A histidine on a strand of the target, PTS sugar transporter subunit IIA from Mycoplasmopsis pullorum, lies amid a binding site made largely of helices and loops. The starting design is an 88-residue minibinder that meets this site with its first two helices. Nothing here is measured in a lab: the structures and the effect of every change are computed.

Target: MVNLRKLVHADSIFLNVDVSDYQDALSFIAQKFYEKGYVEDSERFFKALMYREDVMSTALSGGIALPHGISSTVLKPTLGIFILNTGVDWNALDDQPVNVIFALALNKEDRDLQIDALQELALCSLDNNFLNDLLAAKSADDVLNIFDEIDEKVIF

Starting binder: QLSATEKMKRAMIKENKKMAKKIMKPPRENRTEEETEEEIEQKEVAATALVMKMLQRLVMIIKKFEDDDDDDDDDERRRRRRRRRRRQ

Here is the predicted structure of the unmutated complex.
Amino acid sequence: MVNLRKLVHADSIFLNVDVSDYQDALSFIAQKFYEKGYVEDSERFFKALMYREDVMSTALSGGIALPHGISSTVLKPTLGIFILNTGVDWNALDDQPVNVIFALALNKEDRDLQIDALQELALCSLDNNFLNDLLAAKSADDVLNIFDEIDEKVIF
Amino acid sequence: QLSATEKMKRAMIKENKKMAKKIMKPPRENRTEEETEEEIEQKEVAATALVMKMLQRLVMIIKKFEDDDDDDDDDERRRRRRRRRRRQ
Repeated sequence: MVNLRKLVHADSIFLNVDVSDYQDALSFIAQKFYEKGYVEDSERFFKALMYREDVMSTALSGGIALPHGISSTVLKPTLGIFILNTGVDWNALDDQPVNVIFALALNKEDRDLQIDALQELALCSLDNNFLNDLLAAKSADDVLNIFDEIDEKVIF
Repeated sequence: QLSATEKMKRAMIKENKKMAKKIMKPPRENRTEEETEEEIEQKEVAATALVMKMLQRLVMIIKKFEDDDDDDDDDERRRRRRRRRRRQ
């Protein structure tokens, strides 16, 4: 339904990331989105991510987290992909550490996209090939190709 | 042809979309006053948290079904050996 590939940019993909805990990860995400021009205020976006996370963990089973925030500071709808060198605790229901982060930055005008994107990412997480390919990715191009293949498979 | 797993994923998507539309609509009692940006963000956070809770539970359920399904169906070598003997 939603085309995740349109939300992913070459500059929104971060491999070999080192963070010490999930709060550090959210701070890193907000800083990177600010540096790349996706959000106009790193501190405000970080607070939006933290506020959402404090209500209920965004971790899914299988080592994935979906931190997200709707904020007026978002300049461009963005799905960021962060592949961690070492998994971090994210209070997942299966108690597994998170190794892959799908971070969503959307403004209020795109709120319908957020629900659809979260649903599509959750469905992708059920495909072990998808997750294994992401963990094995060595470049931003590898990740972009993985998302291109998702579009080709969704034919009904 | 859709597998049982694919039918379950489609049903999950359809049900989540219905629930998400309900959750994301502004409450009626707040439509007569202009809400602050912070109040709007708080309502959206609460709605997406409920959607995530449903997704977490559905992902756990589907992974459990696929583990049971994989025990029965995902031995491709077993199925290929059986098909060679039966020519089916």

All substitutions are in the binder. Each mutant is built on, and compared with, the best design so far, called the template.

If lysine 9 to tyrosine and alanine 20 to aspartate were made, would you predict a stronger or weaker binder? Neither; it is comparable to before. Tyr9 keeps the lysine's contacts with target Leu123 and Leu126, adds Ala122 and Gln119, and hydrogen-bonds to the latter's backbone. Asp20, however, gives up the alanine's packing on target Ile115. Gain and loss may cancel, and the starting design remains the template.

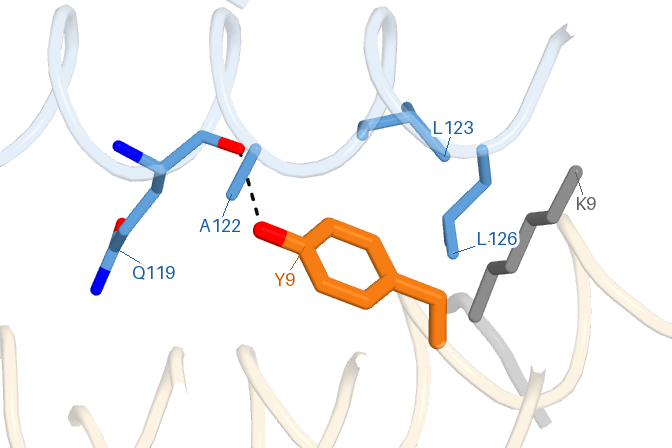
Lysine 9 to tyrosine, with the old side chain in gray, the new one in orange, and target Gln119, Ala122, Leu123 and Leu126 in blue. Here and below, any dashes link polar atoms that lie close in one sampled model; some don't hold up in repeat predictions, and the text doesn't count them.

Tighter or looser predicted binding after threonine 48 to serine? Tighter. On the second helix, Ser48 keeps the threonine's hydrogen bonds to target Arg52 and His68 and still rests against the histidine, though no longer against Gln114. No new contact explains the gain; perhaps the hydroxyl fits more easily without a methyl group beside it. This mutant becomes the template.

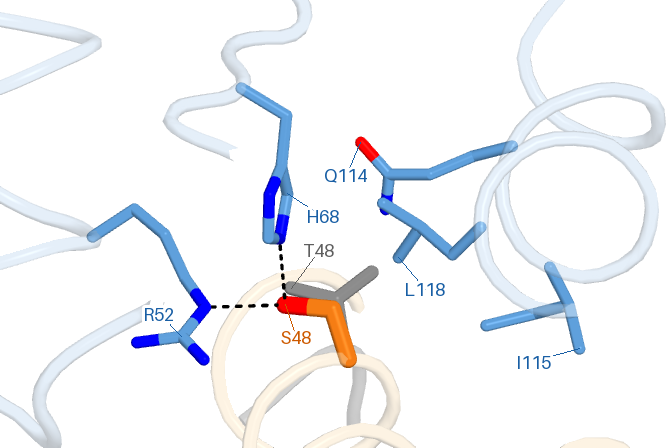
Threonine 48 to serine, with target Arg52, His68, Gln114, Ile115 and Leu118.

What does methionine 52 to tyrosine do to predicted affinity for the target? It lowers it sharply. The methionine lies against target Thr58, Leu60 and Leu66. Tyrosine keeps these, reaches Arg52, Met56 and His68, and hydrogen-bonds to the Thr58 backbone. But binder Ser48 loses its bond to target Arg52, and binder Glu44 and Val51 lose packing on target Ile70 and Ile115. The rigid ring probably displaces its neighbors, and the methionine stays.

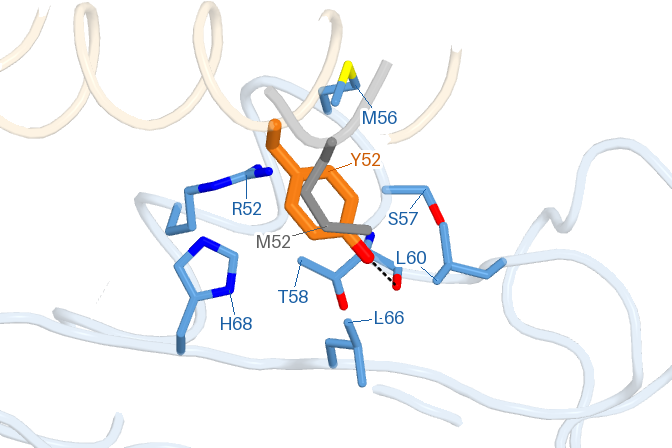
Methionine 52 to tyrosine, with target Arg52, Met56, Thr58, Leu60, Leu66 and His68.

Would lysine 9 to leucine, lysine 17 to glutamine and leucine 55 to asparagine give a stronger or weaker binder in the model? Neither, so the template stands. Leu9 lets go of target Leu123. Gln17 trades a salt bridge with target Asp116 for a hydrogen bond and packs on Ile115. Asn55, in the second helix, loses the leucine's contact with target Leu118 but keeps Ala122 and hydrogen-bonds to Gln119. The new polar contacts may offset what is lost.

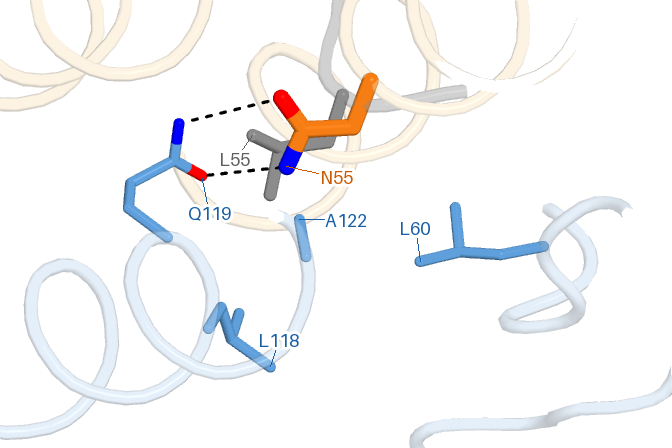
Leucine 55 to asparagine, with target Leu60, Leu118, Gln119 and Ala122.

Is binding predicted to be tighter or looser after glutamate 41 to glutamine and leucine 55 to glutamine? Much looser, and the mutant is dropped. Gln41 settles on target Tyr51, which the glutamate only grazes. Gln55 touches target Gln119 and Ala122 but not Leu118, and binder Ala20 and Met60 lose target Ile115 and Leu93. The Asn55 mutant also loses Leu118 without an overall penalty, so that alone seems insufficient. An amide lacking the asparagine's hydrogen bond could be costly, but neither substitution is tested alone.

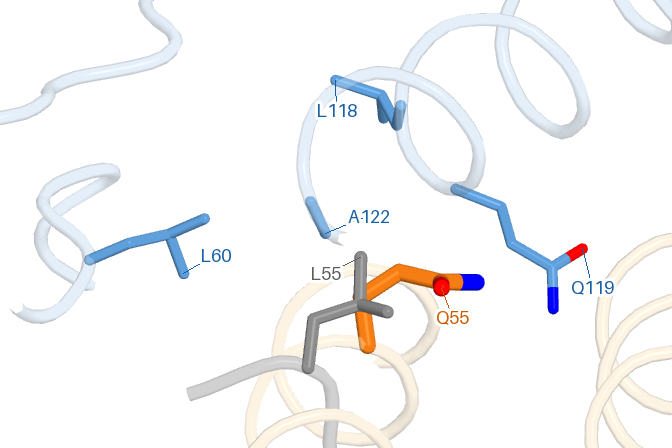
Leucine 55 to glutamine, with target Leu60, Leu118, Gln119 and Ala122.

What happens to computed affinity with glutamate 37 to glutamine, glutamate 41 to asparagine and isoleucine 62 to leucine? It falls, and the template is kept. Gln37 has a hydrogen bond to target Lys108 where the glutamate has a salt bridge. Asn41 still only brushes target Tyr51, and Leu62 preserves the packing on target Leu126, although binder Lys63 loses it. Giving up the charge pair is one plausible cause.

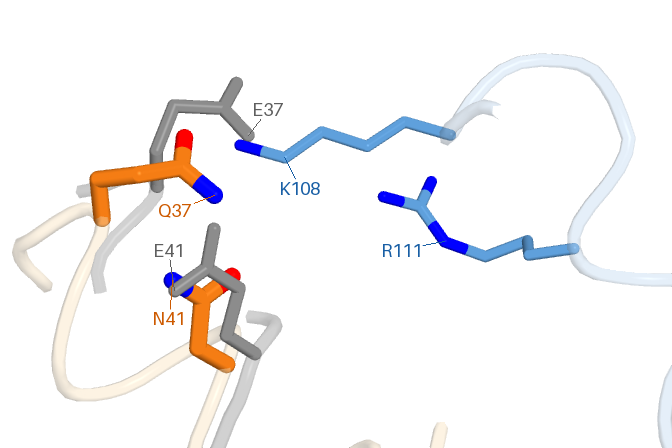
Glutamate 37 to glutamine and glutamate 41 to asparagine, with target Lys108 and Arg111.

If isoleucine 13 to leucine, glutamate 44 to methionine and lysine 63 to arginine were made, would you expect a stronger or weaker binder? Stronger, by prediction. Leu13 keeps the contacts with target Gln119 and Leu123. Met44 gives up the salt bridge to target Arg111, yet still packs on it and Ile70, spreads across Lys108, Asp110 and Gln114, and hydrogen-bonds to Gln114 through its backbone. Arg63 leaves target Leu126 for Ser61 and Gly62 and bonds to the Ser125 backbone. Broader packing may outweigh lost salt bridges, including that of binder Glu37. The three share the credit and enter the template.

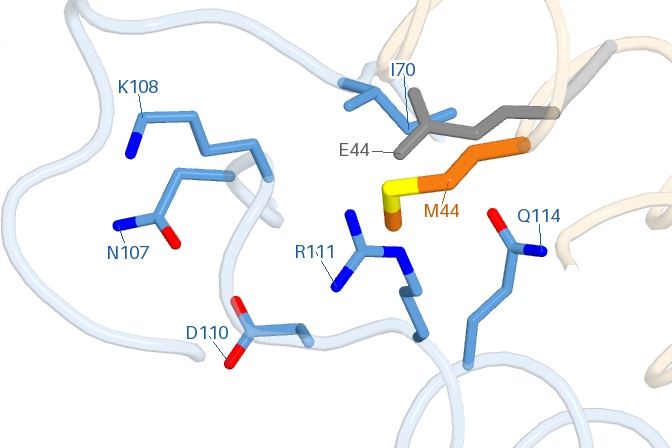
Glutamate 44 to methionine, with target Ile70, Lys108, Asp110, Arg111 and Gln114.

Tighter or looser modelled binding after lysine 17 to serine, methionine 24 to phenylalanine and glutamate 41 to aspartate? Far looser. Ser17 hydrogen-bonds to target Gln119 but loses the lysine's packing on Ile115 and salt bridge with Asp116. Phe24 leaves target Arg111 and only skims Ile115. Asp41 abandons target Ile70 and the Ser72 backbone for salt bridges with Lys108 and Arg111, while binder Ile40 and Met44 come off Lys108. The new charge pairs apparently cannot repay the lost packing, and none of the three is kept.

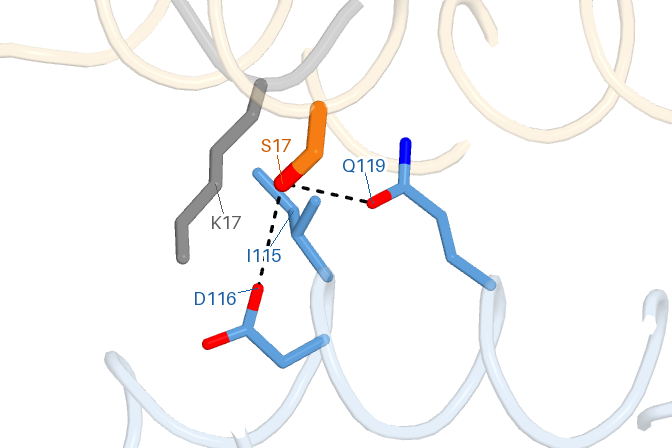
Lysine 17 to serine, with target Ile115, Asp116 and Gln119.

How does lysine 21 to histidine affect predicted affinity? It leaves it about unchanged. On the first helix, the lysine hardly reaches target Asp112, whereas the histidine hydrogen-bonds to it. A bond at the rim of an interface competes with water, which may be why it adds so little. The template stays as it is.

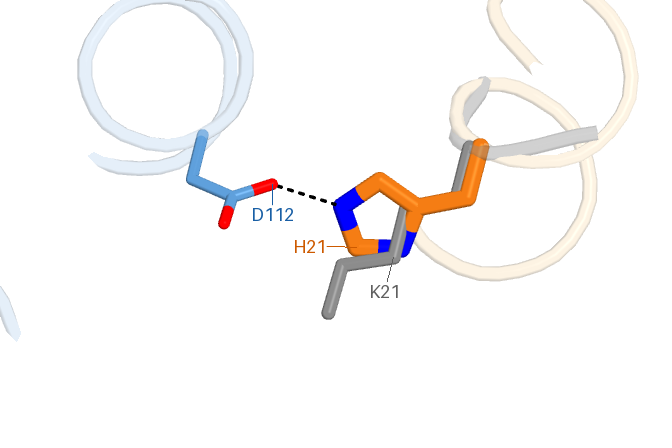
Lysine 21 to histidine, with target Asp112.

Would you predict a stronger or weaker binder from lysine 21 to glutamate, glutamate 41 to arginine and methionine 60 to leucine? Neither; the result is comparable and is not adopted. Glu21 brings a like charge near target Asp112. Arg41 loses the bond to the target's Ser72 backbone but keeps Ile70 and adds Tyr51, and Leu60 takes over the packing on target Leu93. Tolerating both charge reversals suggests that neither charge is critical, though their effects could cancel.

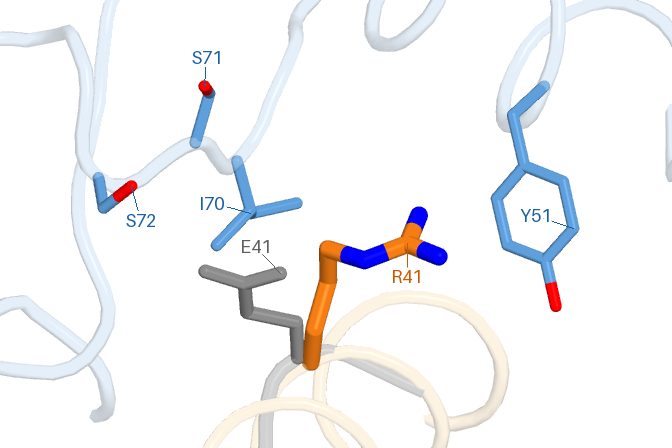
Glutamate 41 to arginine, with target Tyr51, Ile70, Ser71 and Ser72.

Does the modelled complex become tighter or looser with asparagine 16 to serine and lysine 21 to glutamine? Tighter. Ser16 hydrogen-bonds to target Gln119 just as the asparagine does, and Gln21 remains at the fringe of target Asp112. The backbone of binder Leu13 gains a hydrogen bond to Gln119, so the first helix may sit better, but the contacts otherwise explain little. Both substitutions join the template.

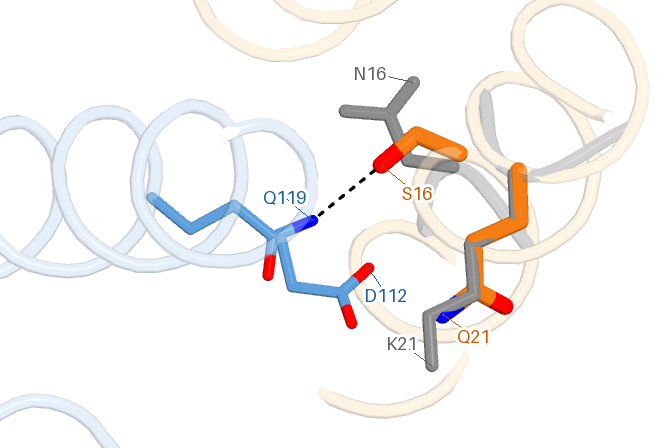
Asparagine 16 to serine and lysine 21 to glutamine, with target Asp112 and Gln119.

What do glutamate 41 to valine, isoleucine 62 to valine and aspartate 67 to glutamate do to expected affinity? They leave it much as it is. Val41 and Val62 preserve the packing on target Ile70 and Leu126, respectively, and position 67 has no lasting target contact either way. Binder Glu37 gains hydrogen bonds to target Ser72 without evident benefit. Valine seems large enough for both contacts, but the template is retained.

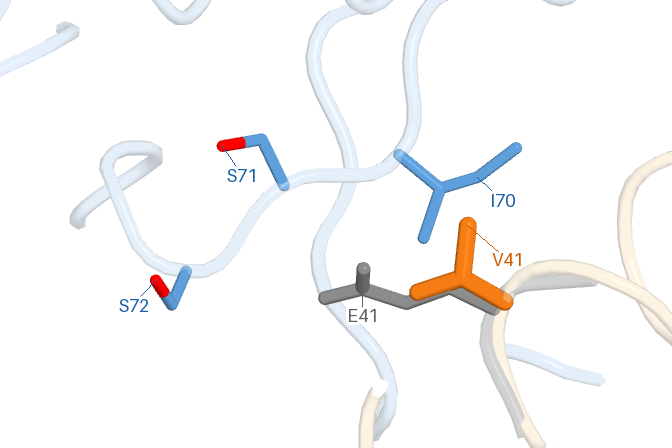
Glutamate 41 to valine, with target Ile70, Ser71 and Ser72.

If glutamate 41 to valine were paired with arginine 77 to glutamine, would the predicted binder be stronger or weaker? Neither, and the template holds. Valine again takes the glutamate's place on target Ile70, suggesting that this contact needs no charge. Position 77, in the third helix, stays clear of the target with either side chain.

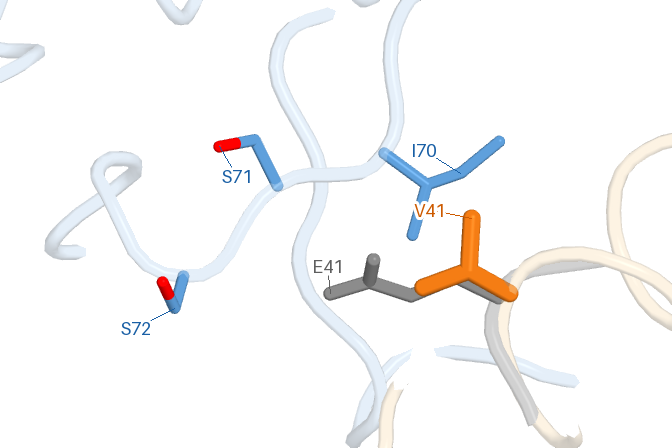
Glutamate 41 to valine, shown with target Ile70, Ser71 and Ser72.

Tighter or looser computed binding after glutamine 21 to leucine? Neither, really. Like the glutamine, leucine scarcely touches target Asp112, so a nonpolar side chain seems to find nothing to bury itself against. Gln21 stays.

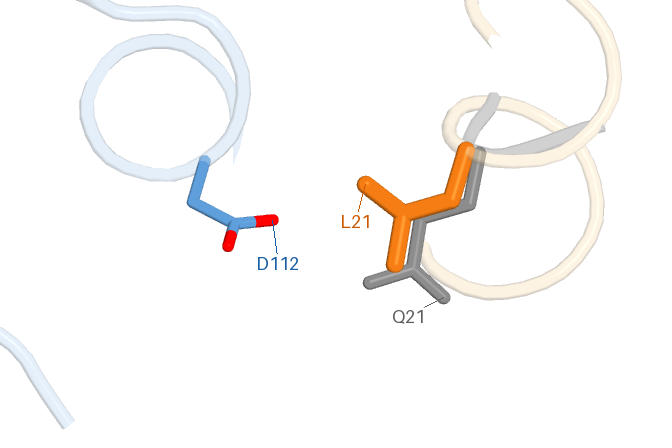
Glutamine 21 to leucine, with target Asp112.

What does methionine 52 to arginine do to predicted affinity? It lowers it. Arginine keeps target Leu60 but leaves Thr58, Leu66 and Leu118, turning to Met56 and the backbone of Ser57 and Ala59. Binder Gln56 loses its own hydrogen bonds to those backbone groups and shifts to target Ser61. Like tyrosine, arginine is bigger and more polar than methionine, and probably suits this leucine-lined spot poorly. The template is unchanged.

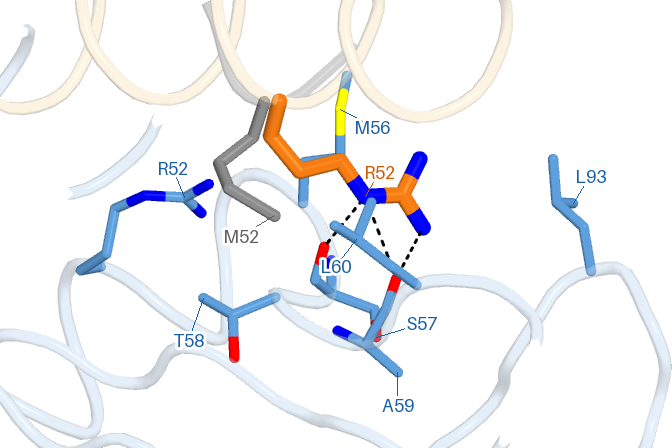
Methionine 52 to arginine, with target Met56, Ser57, Thr58, Ala59 and Leu60.

The best design is therefore the template completed by Ser16 and Gln21, which also carries Leu13, Met44, Ser48 and Arg63. It is predicted to bind far better than the starting design, with a confidently modelled interface.

Final binder: QLSATEKMKRAMLKESKKMAQKIMKPPRENRTEEETEEEIEQKMVAASALVMKMLQRLVMIIRKFEDDDDDDDDDERRRRRRRRRRRQ

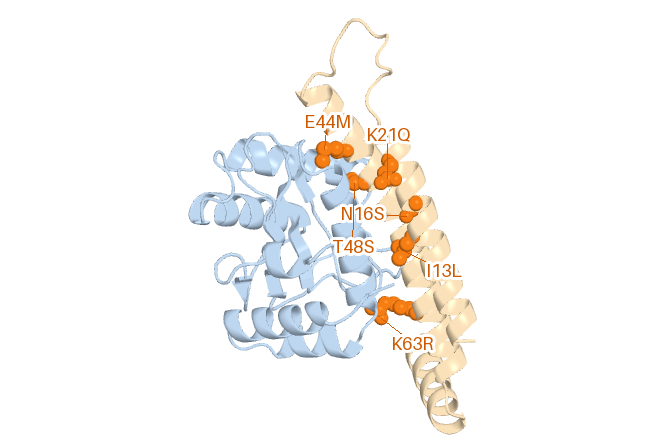
The final complex, with the target in pale blue, the binder in pale orange, and side chains that differ from the start as orange spheres.

For this target, the predictions favor a second helix with a small hydroxyl at position 48, facing target Arg52 and His68, and a flexible nonpolar side chain at 52, among target Leu60, Leu66 and Leu118. Around these, the best model places binder Met44 between target Ile70 and Arg111, binder Leu55 on target Leu118 and Ala122, and binder Gln56 and Arg63 against target backbone. On the first helix, binder Leu13 and Ser16 engage target Gln119, while binder Lys17, Ala20 and Met24 cover target Ile115. Positions 21, 60 and 62 appear to allow some variation, and 41 accepts valine or arginine.

The predictions argue most clearly against tyrosine or arginine at 52. They also counsel caution with combinations that put glutamine at 55, remove the charge at 37, or strip packing from 17 and 24, and against assuming that an extra hydrogen bond or salt bridge will help.